Antibody side chains against a Limnobacter glyoxalase-family protein

The surface this antibody Fv covers runs across a helix, neighbouring strands and their loops, mixing acidic side chains with nonpolar ones. It belongs to a glyoxalase/bleomycin resistance protein/dioxygenase from Limnobacter. All structures and outcomes here come from a prediction model, and real binding may differ.

Target sequence: MTEPIMKRPEIMCSYLNFDGNCEEAMAAYADALDGELECCMYFEGSDAENHVPDHWHGKVLHAQLKIGPWTLMACDAPPGMYTKPQGMHVQITVDNAADAEKIYAALSKGGTVTMKLERTFWAERFGMWVDRFGIPWMINFQGDVQ

Starting design: VH: QVQLKQSDAELVKPGASVKISCKASGYLFRNPSAHWVKQKPEQGLDWIGYIHSNGTLAKYNEKFKDKVTLTADKSSSTASMHLNSLTSEDSAVYFCKRSFFNFEYWGQGTTLTVSS VL: DILMTQSHKFMSTSVGDRVSITCKASQDILNELAWYQQKPGRSPKVLIYSASKRNTGVPDRFTGSGSGTDFTLTISNVQSEDLTDYFCQQSLNNPWTFGVGTKLELK

Here is the predicted structure of the unmutated complex.
Amino acid sequence: MTEPIMKRPEIMCSYLNFDGNCEEAMAAYADALDGELECCMYFEGSDAENHVPDHWHGKVLHAQLKIGPWTLMACDAPPGMYTKPQGMHVQITVDNAADAEKIYAALSKGGTVTMKLERTFWAERFGMWVDRFGIPWMINFQGDVQ
Amino acid sequence: QVQLKQSDAELVKPGASVKISCKASGYLFRNPSAHWVKQKPEQGLDWIGYIHSNGTLAKYNEKFKDKVTLTADKSSSTASMHLNSLTSEDSAVYFCKRSFFNFEYWGQGTTLTVSS
Amino acid sequence: DILMTQSHKFMSTSVGDRVSITCKASQDILNELAWYQQKPGRSPKVLIYSASKRNTGVPDRFTGSGSGTDFTLTISNVQSEDLTDYFCQQSLNNPWTFGVGTKLELK
């Protein structure tokens, strides 16, 4: 007889807010991380339509990105509600230097590098940046540091 | 009610090109993002590729990249697959599909027959 | 490419039986596996996603199990409408690949 397993959340992930460019950002992440946009819902036609101005109707109410087994969710914050994300990073761990270099190059393009991708005392490759959409990222390839 | 409606069956000659369309209807499907799948009789299914609704993100199975071009038109809620240089090997039923969380929607299929 | 192997192309069963259909991946795909049912002339229908989660509206006689490389779809109390084709699909790596299918037939 099997013992009951304590139930955990079915999903836990970051929910990103953008200032009108969510669809472009999530597509760029899907490309860079070899993911798929599972859904992209717009304010137009939703229950939220009447709570945003007309020019926001084509913006993203909710988007979901699948990257292998991982999920990232996002939306365009209604006008006046956007706050630039601070004090957090979306963290990526990879198991080789080539993937670290490739992802860093793709996602840091047009953004601001805050810590150049290089060897540290804890990782063969570590880097931090704010991407061109305002999201802070970090990437870690620990490898065999000495 | 959410539906994916594919274009009608096609009978075409070798060497021609064809466009198979997949139109989404229902309030949740304003974007025409779609996966495309090929099914030949007595053979398995082949994933062809994926196109995002804004038309800028497409991913292809390598074996189809020179055969297929995927496009999407957000204003018409239509995803399309263009197949070029048709041969008898392209005769198949082609499906579009779209997922929304754990819901999955499939078009009815488009039968393509390439015959001289 | 990740090869998805279903070892039996055909399986015979009777209404009321329990049957298990297997699928093996050529490399670890975690739990990124779906099971589909397809009736003749129709579009595929997803039964199980994430290896073991039953899709909305799918009868509880369909269960999925396994992880990594070895997966099983079990149909308990087989009904006449279940006598059709079943195939697995991995969604971990591009290209997404399908098993060739297992046809469930009346004994």

Antibody residues carry H: (heavy) or L: (light) and are numbered sequentially along each chain; target residues have no prefix. Each variant is made from, and compared with, the best so far, called the working design.

1. Q: L:N94, in CDR-L3, only grazes D34. What does the swap L:N94K do?

A: Predicted affinity increases, and the swap is kept. The lysine forms a salt bridge with D34 and hydrogen bonds to the backbone of D34 and G35. Its length and positive charge probably suit this acidic loop.

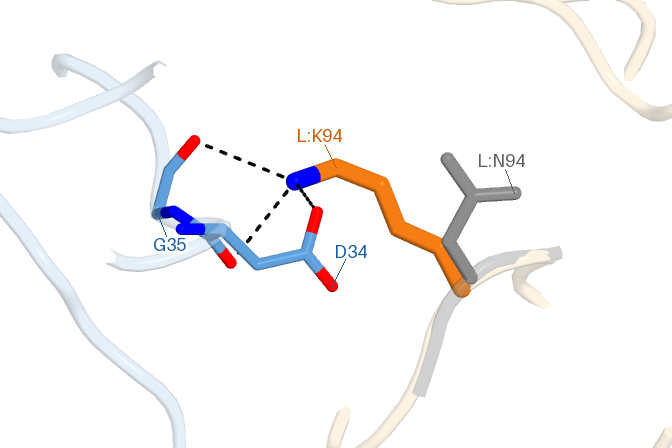
L:N94K beside D34 and G35, with the old side chain gray, the new one orange and target residues blue. These views use one predicted model apiece and draw its polar contacts as dashes; the description keeps to bonds found in a majority of the models.

2. Q: In CDR-H1, H:F29 lies against M41, Y42 and S46, and H:P32 against L37, C39 and C40, while L:K94 holds D34 and G35. How do H:F29V, H:P32R and L:K94R fare together?

A: The variant scores far below the working design and is dropped. It has no reliable placement on the target. Shrinking the phenylalanine or replacing the rigid proline may disturb CDR-H1, but no swap can be singled out.

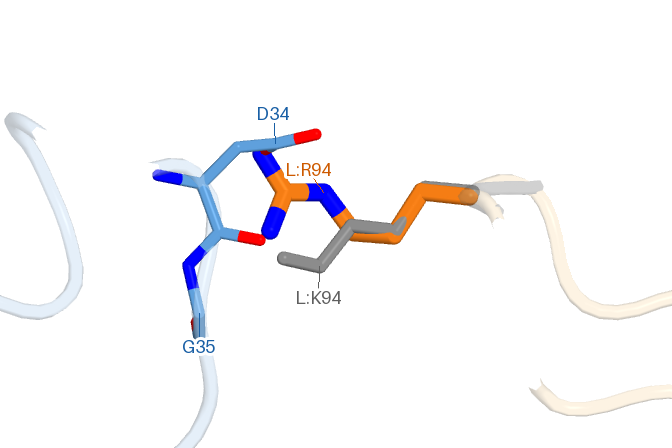
L:K94R near D34 and G35, with the variant laid onto the earlier design's pose.

3. Q: L:N31, in CDR-L1, makes no lasting contact; in CDR-L3, L:L92 touches G68 and L:K94 bridges to D34. What follows from L:N31K, L:L92F and L:K94F?

A: The trio outperforms the working design in silico and is carried forward. L:F92 rests on P69, L:F94 covers D34 and G35, and L:K31 stays unengaged. Flat rings plausibly suit proline and exposed glycine backbone. The salt bridge from L:K94 is evidently dispensable in this combination.

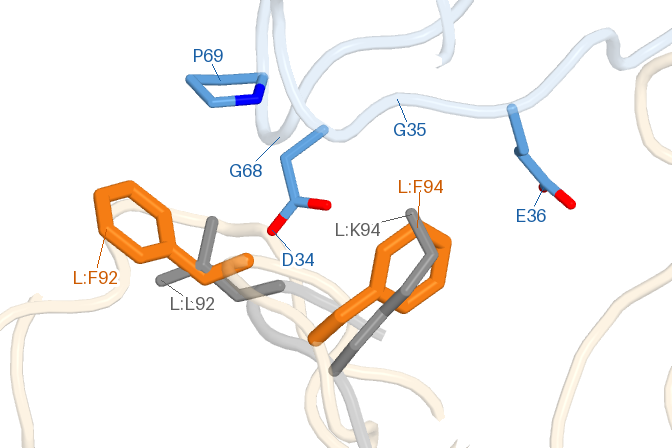
L:K94F and L:L92F with D34, G35, E36, G68 and P69.

4. Q: H:N31, in CDR-H1, brushes C40, and H:H52, in CDR-H2, sits against L37. What is the effect of H:N31S with H:H52L?

A: The pair is predicted to strengthen binding, and both are kept. The serine has no steady partner, and the leucine lightly touches A27 and L37. A nonpolar side chain may suit that patch, though such faint contacts explain little.

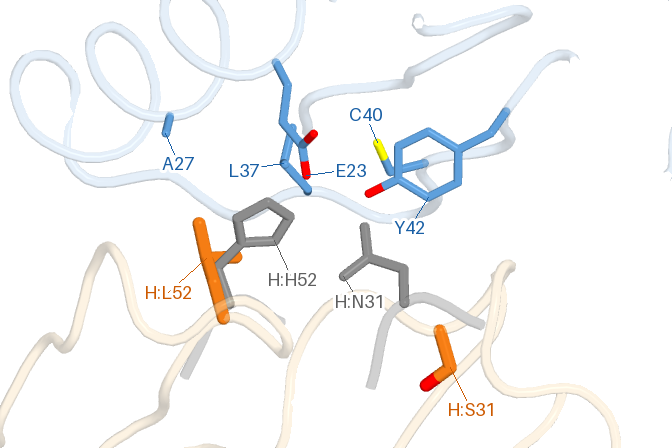
H:H52L and H:N31S with E23, A27, L37, C40 and Y42.

5. Q: H:Y50, in CDR-H2, hydrogen bonds to the G35 backbone and leans on E36. L:E32, in CDR-L1, pairs with K66 and touches G68 and P69. What happens with H:Y50V and L:E32Y?

A: Predicted affinity decreases sharply, and neither is adopted. The model finds no dependable binding position. Valine cannot supply tyrosine's hydrogen bond, nor tyrosine glutamate's charge, so either loss could be responsible.

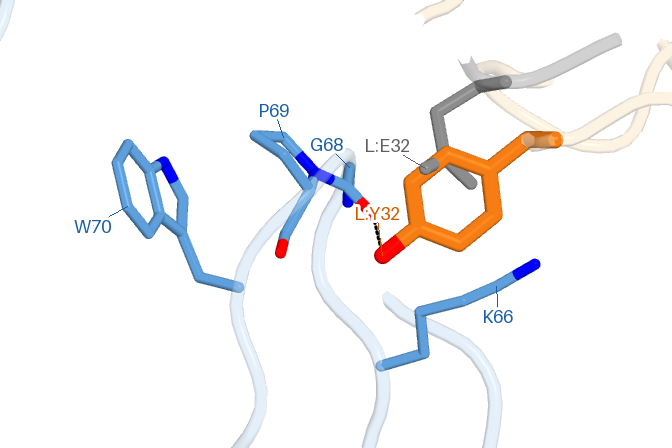
L:E32Y with K66, G68, P69 and W70.

6. Q: H:L57, in CDR-H2, covers A30 and D31 on the helix, and L:F94 covers D34, G35 and E36. How does a variant with H:L57N and L:F94H compare?

A: It underperforms badly in silico and is set aside. The asparagine hydrogen bonds to the A27 backbone and the histidine to D34, but their other contacts shrink, and H:Y50 no longer leans on E36. The new bonds probably cannot repay the lost nonpolar cover.

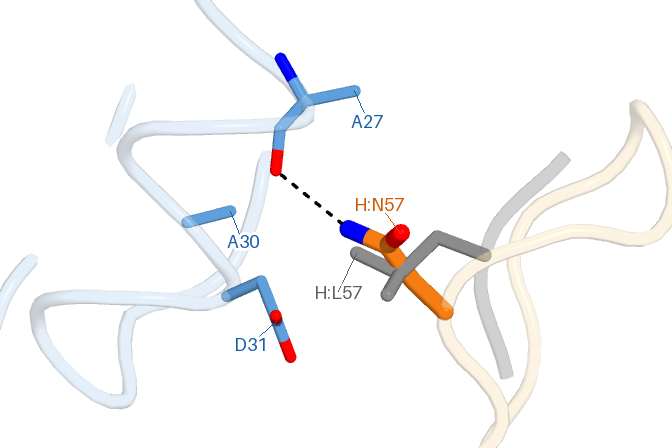
H:L57N with A27, A30 and D31.

7. Q: H:S99, in CDR-H3, hardly reaches E38, and L:W96, in CDR-L3, rests against E36. What do H:S99K and L:W96Y bring?

A: This variant scores above the working design and replaces it. The lysine forms a salt bridge with E36, while the tyrosine keeps the ring contact and adds a hydrogen bond. Both plausibly help satisfy a carboxylate enclosed by the antibody; their shares are unknown.

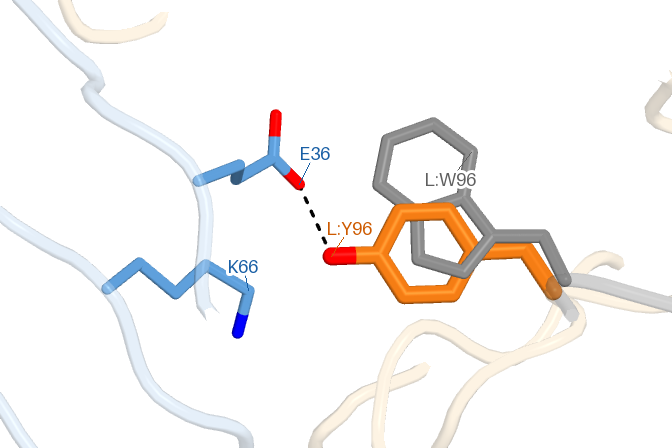
L:W96Y with E36 and K66.

8. Q: H:L57 lies over A30 and D31, and L:F92 over P69. What comes of H:L57F plus L:F92D?

A: Together they are predicted to weaken binding greatly, so both are discarded. The phenylalanine retains D31 but loses A30, and the aspartate only skims G68 and P69. The ring may fit the helix poorly, and a small charged group is probably a poor cover for proline.

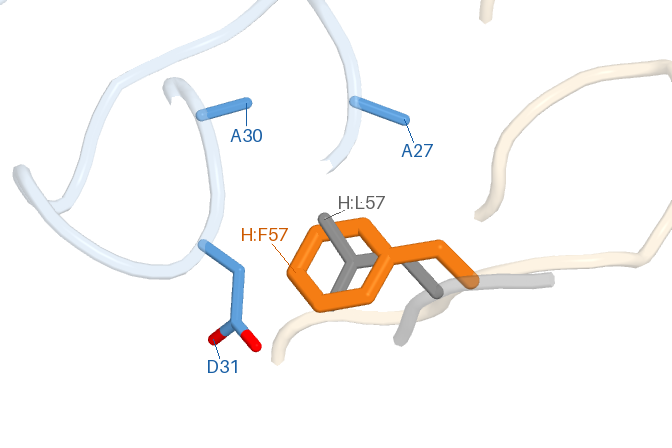
H:L57F with A27, A30 and D31.

9. Q: H:S31 has no steady contact; in CDR-H2, H:L52 touches A27 and H:N54 grazes E23. What about H:S31N, H:L52H and H:N54S?

A: Predicted affinity decreases, and the working design stands. The histidine returns to L37, the asparagine brushes C40 and M41, and the serine has no partner. H:K99 gains a salt bridge to E38, but H:P32 loses L37 and E38, and H:L57 loses A30. The heavy-chain loops may sit less snugly.

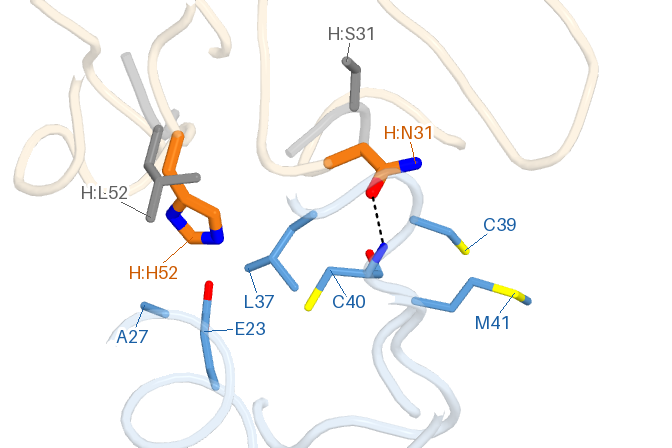
H:L52H and H:S31N with E23, A27, L37, C39, C40 and M41.

10. Q: L:L30, in CDR-L1, touches P69, while L:N93, in CDR-L3, makes no regular contact. How do L:L30F and L:N93S perform?

A: The variant scores about level with the working design and is not adopted. The phenylalanine reaches W70 as well as P69, the serine stays free, and the L:S91 backbone gains a hydrogen bond to K66. The contacts do not explain why these additions bring no benefit.

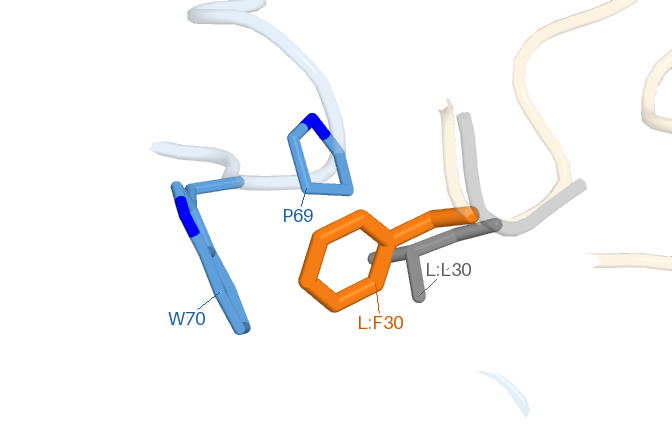
L:L30F with P69 and W70.

11. Q: H:P32 lies along L37, E38 and C39, H:Y50 engages G35 and E36, and L:F94 covers D34 and G35. What results from H:P32R, H:Y50L and L:F94L?

A: Predicted affinity decreases steeply, and the variant is dropped. The arginine bridges to E23, hydrogen bonds to Y42 and touches L37 and C40. However, H:L50 scarcely meets E36 and L:L94 keeps only D34. Losing the rings around G35, or the proline's rigidity, may outweigh the gains.

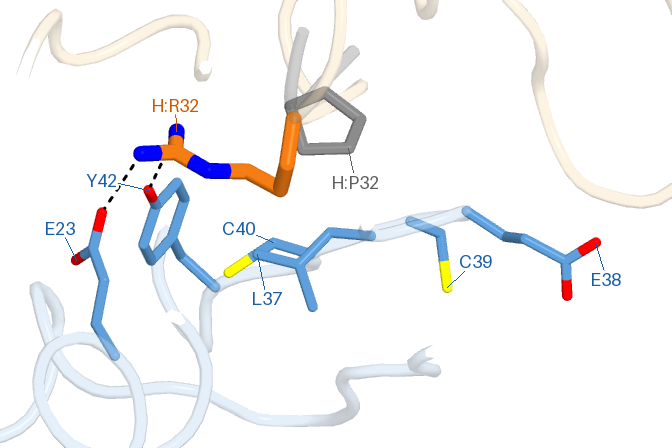
H:P32R with E23, L37, E38, C39, C40 and Y42.

12. Q: H:N54 sits at the edge of E23, and L:E32 pairs with K66 beside G68 and P69. What do H:N54E and L:E32R do?

A: The pair underperforms by a wide margin in silico and is not kept. The arginine hydrogen bonds to the G68 and P69 backbone but lies against positive K66, while the glutamate crowds negative E23. Like-charge repulsion at either site, along with the lost salt bridge, is a likely cause.

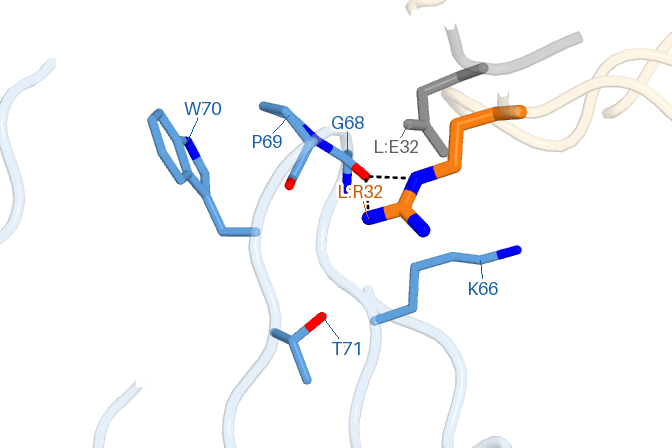
L:E32R with K66, G68, P69, W70 and T71.

13. Q: H:Y50 engages G35 and E36; H:K59, in CDR-H2, bridges to D31 and D34; H:F100, in CDR-H3, contacts C39 and M41. How do H:Y50R, H:K59R and H:F100Y fare?

A: They score far below the working design, which stays. No trustworthy complex emerges, so the cause is uncertain. Neighbouring arginines may crowd each other despite the acidic surface, or the added hydroxyl may be unwelcome near C39 and M41.

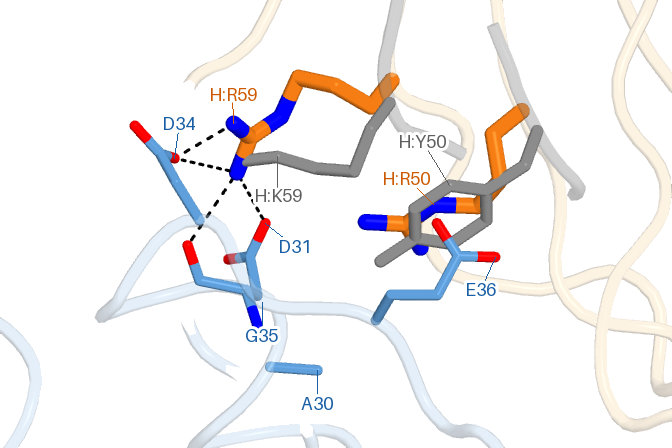
H:K59R and H:Y50R with A30, D31, D34, G35 and E36.

14. Q: H:S31 has no lasting partner on the target. What does H:S31N do alone?

A: Predicted affinity is essentially unchanged, and serine stays. The asparagine is equally unengaged. This suggests that H:H52L drives the gain in variant 4, and that H:L52H, H:N54S or both cause the loss in variant 9.

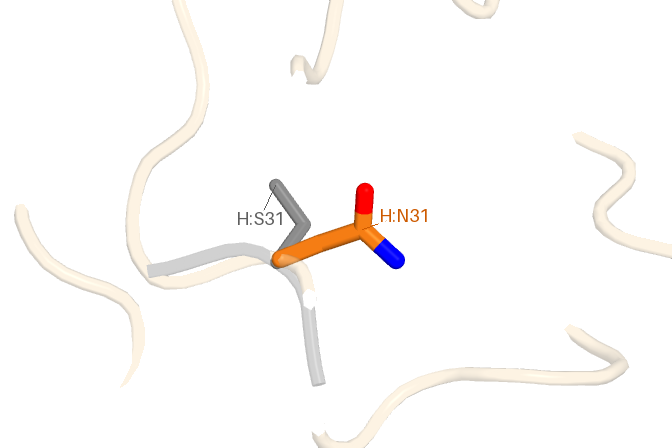
H:S31N, with no target residue close enough to be drawn.

15. Q: H:R30, in CDR-H1, skims C40, E44 and G45, while H:Y50 holds G35 and E36. What follows from H:R30N and H:Y50G?

A: The swaps are predicted to weaken binding severely and are left out. The asparagine settles against M41, but the glycine has no steady contact, and H:L52, H:L57 and H:K59 each lose a contact with the helix. Removing the tyrosine may unseat CDR-H2.

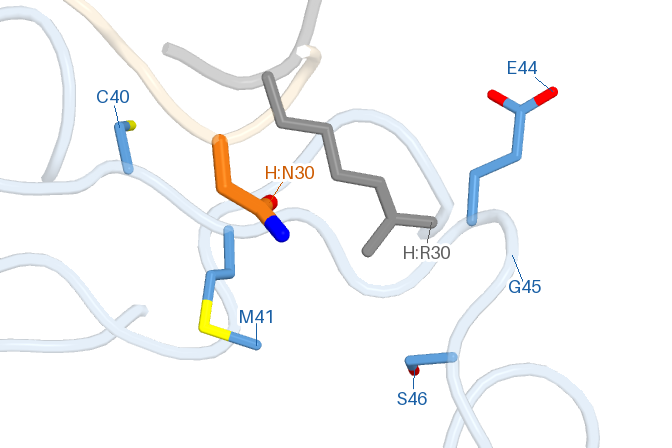
H:R30N with C40, M41, E44, G45 and S46.

The best design overall is variant 7, which scores far above the start and has a confidently predicted interface. It carries H:N31S, H:H52L, H:S99K, L:N31K, L:L92F, L:N94F and L:W96Y.

Final design: VH: QVQLKQSDAELVKPGASVKISCKASGYLFRSPSAHWVKQKPEQGLDWIGYILSNGTLAKYNEKFKDKVTLTADKSSSTASMHLNSLTSEDSAVYFCKRKFFNFEYWGQGTTLTVSS VL: DILMTQSHKFMSTSVGDRVSITCKASQDILKELAWYQQKPGRSPKVLIYSASKRNTGVPDRFTGSGSGTDFTLTISNVQSEDLTDYFCQQSFNFPYTFGVGTKLELK

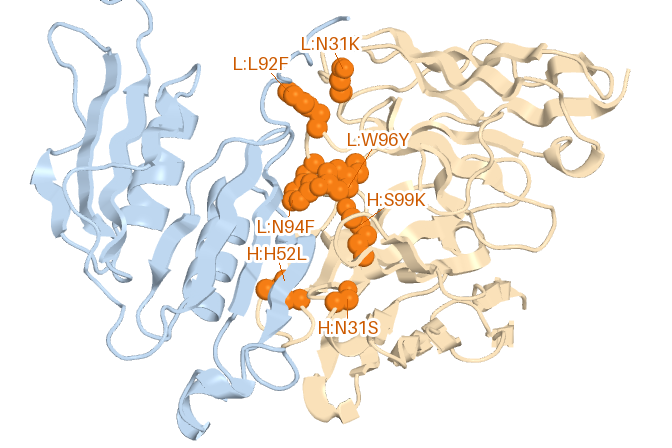
The whole final complex, with the target pale blue, the binder pale orange and side chains that differ from the start as orange spheres.

The predictions favor surrounding E36 with complementary partners: a positive charge at H:K99, hydrogen bonds from H:H35 and L:Y96, and the ring of H:Y50, whose hydroxyl can reach the G35 backbone. Other charges are matched too, with H:K59 at D31 and D34, framework H:K74 at E23, L:K53 at E10 and L:E32 at K66.

Between these, they favor nonpolar cover: leucines H:L52 and H:L57 on the helix, H:P32, H:F100 and H:F101 along the strand from L37 to M41, and phenylalanines L:F94 over D34 and G35 and L:F92 over P69.

They disfavor placing like charges beside E23 or K66, and trading nonpolar cover for small polar groups. Every variant replacing H:Y50, H:P32, H:L57 or L:E32 scores far lower, so these are best preserved, although each such variant carries other swaps that may share the blame.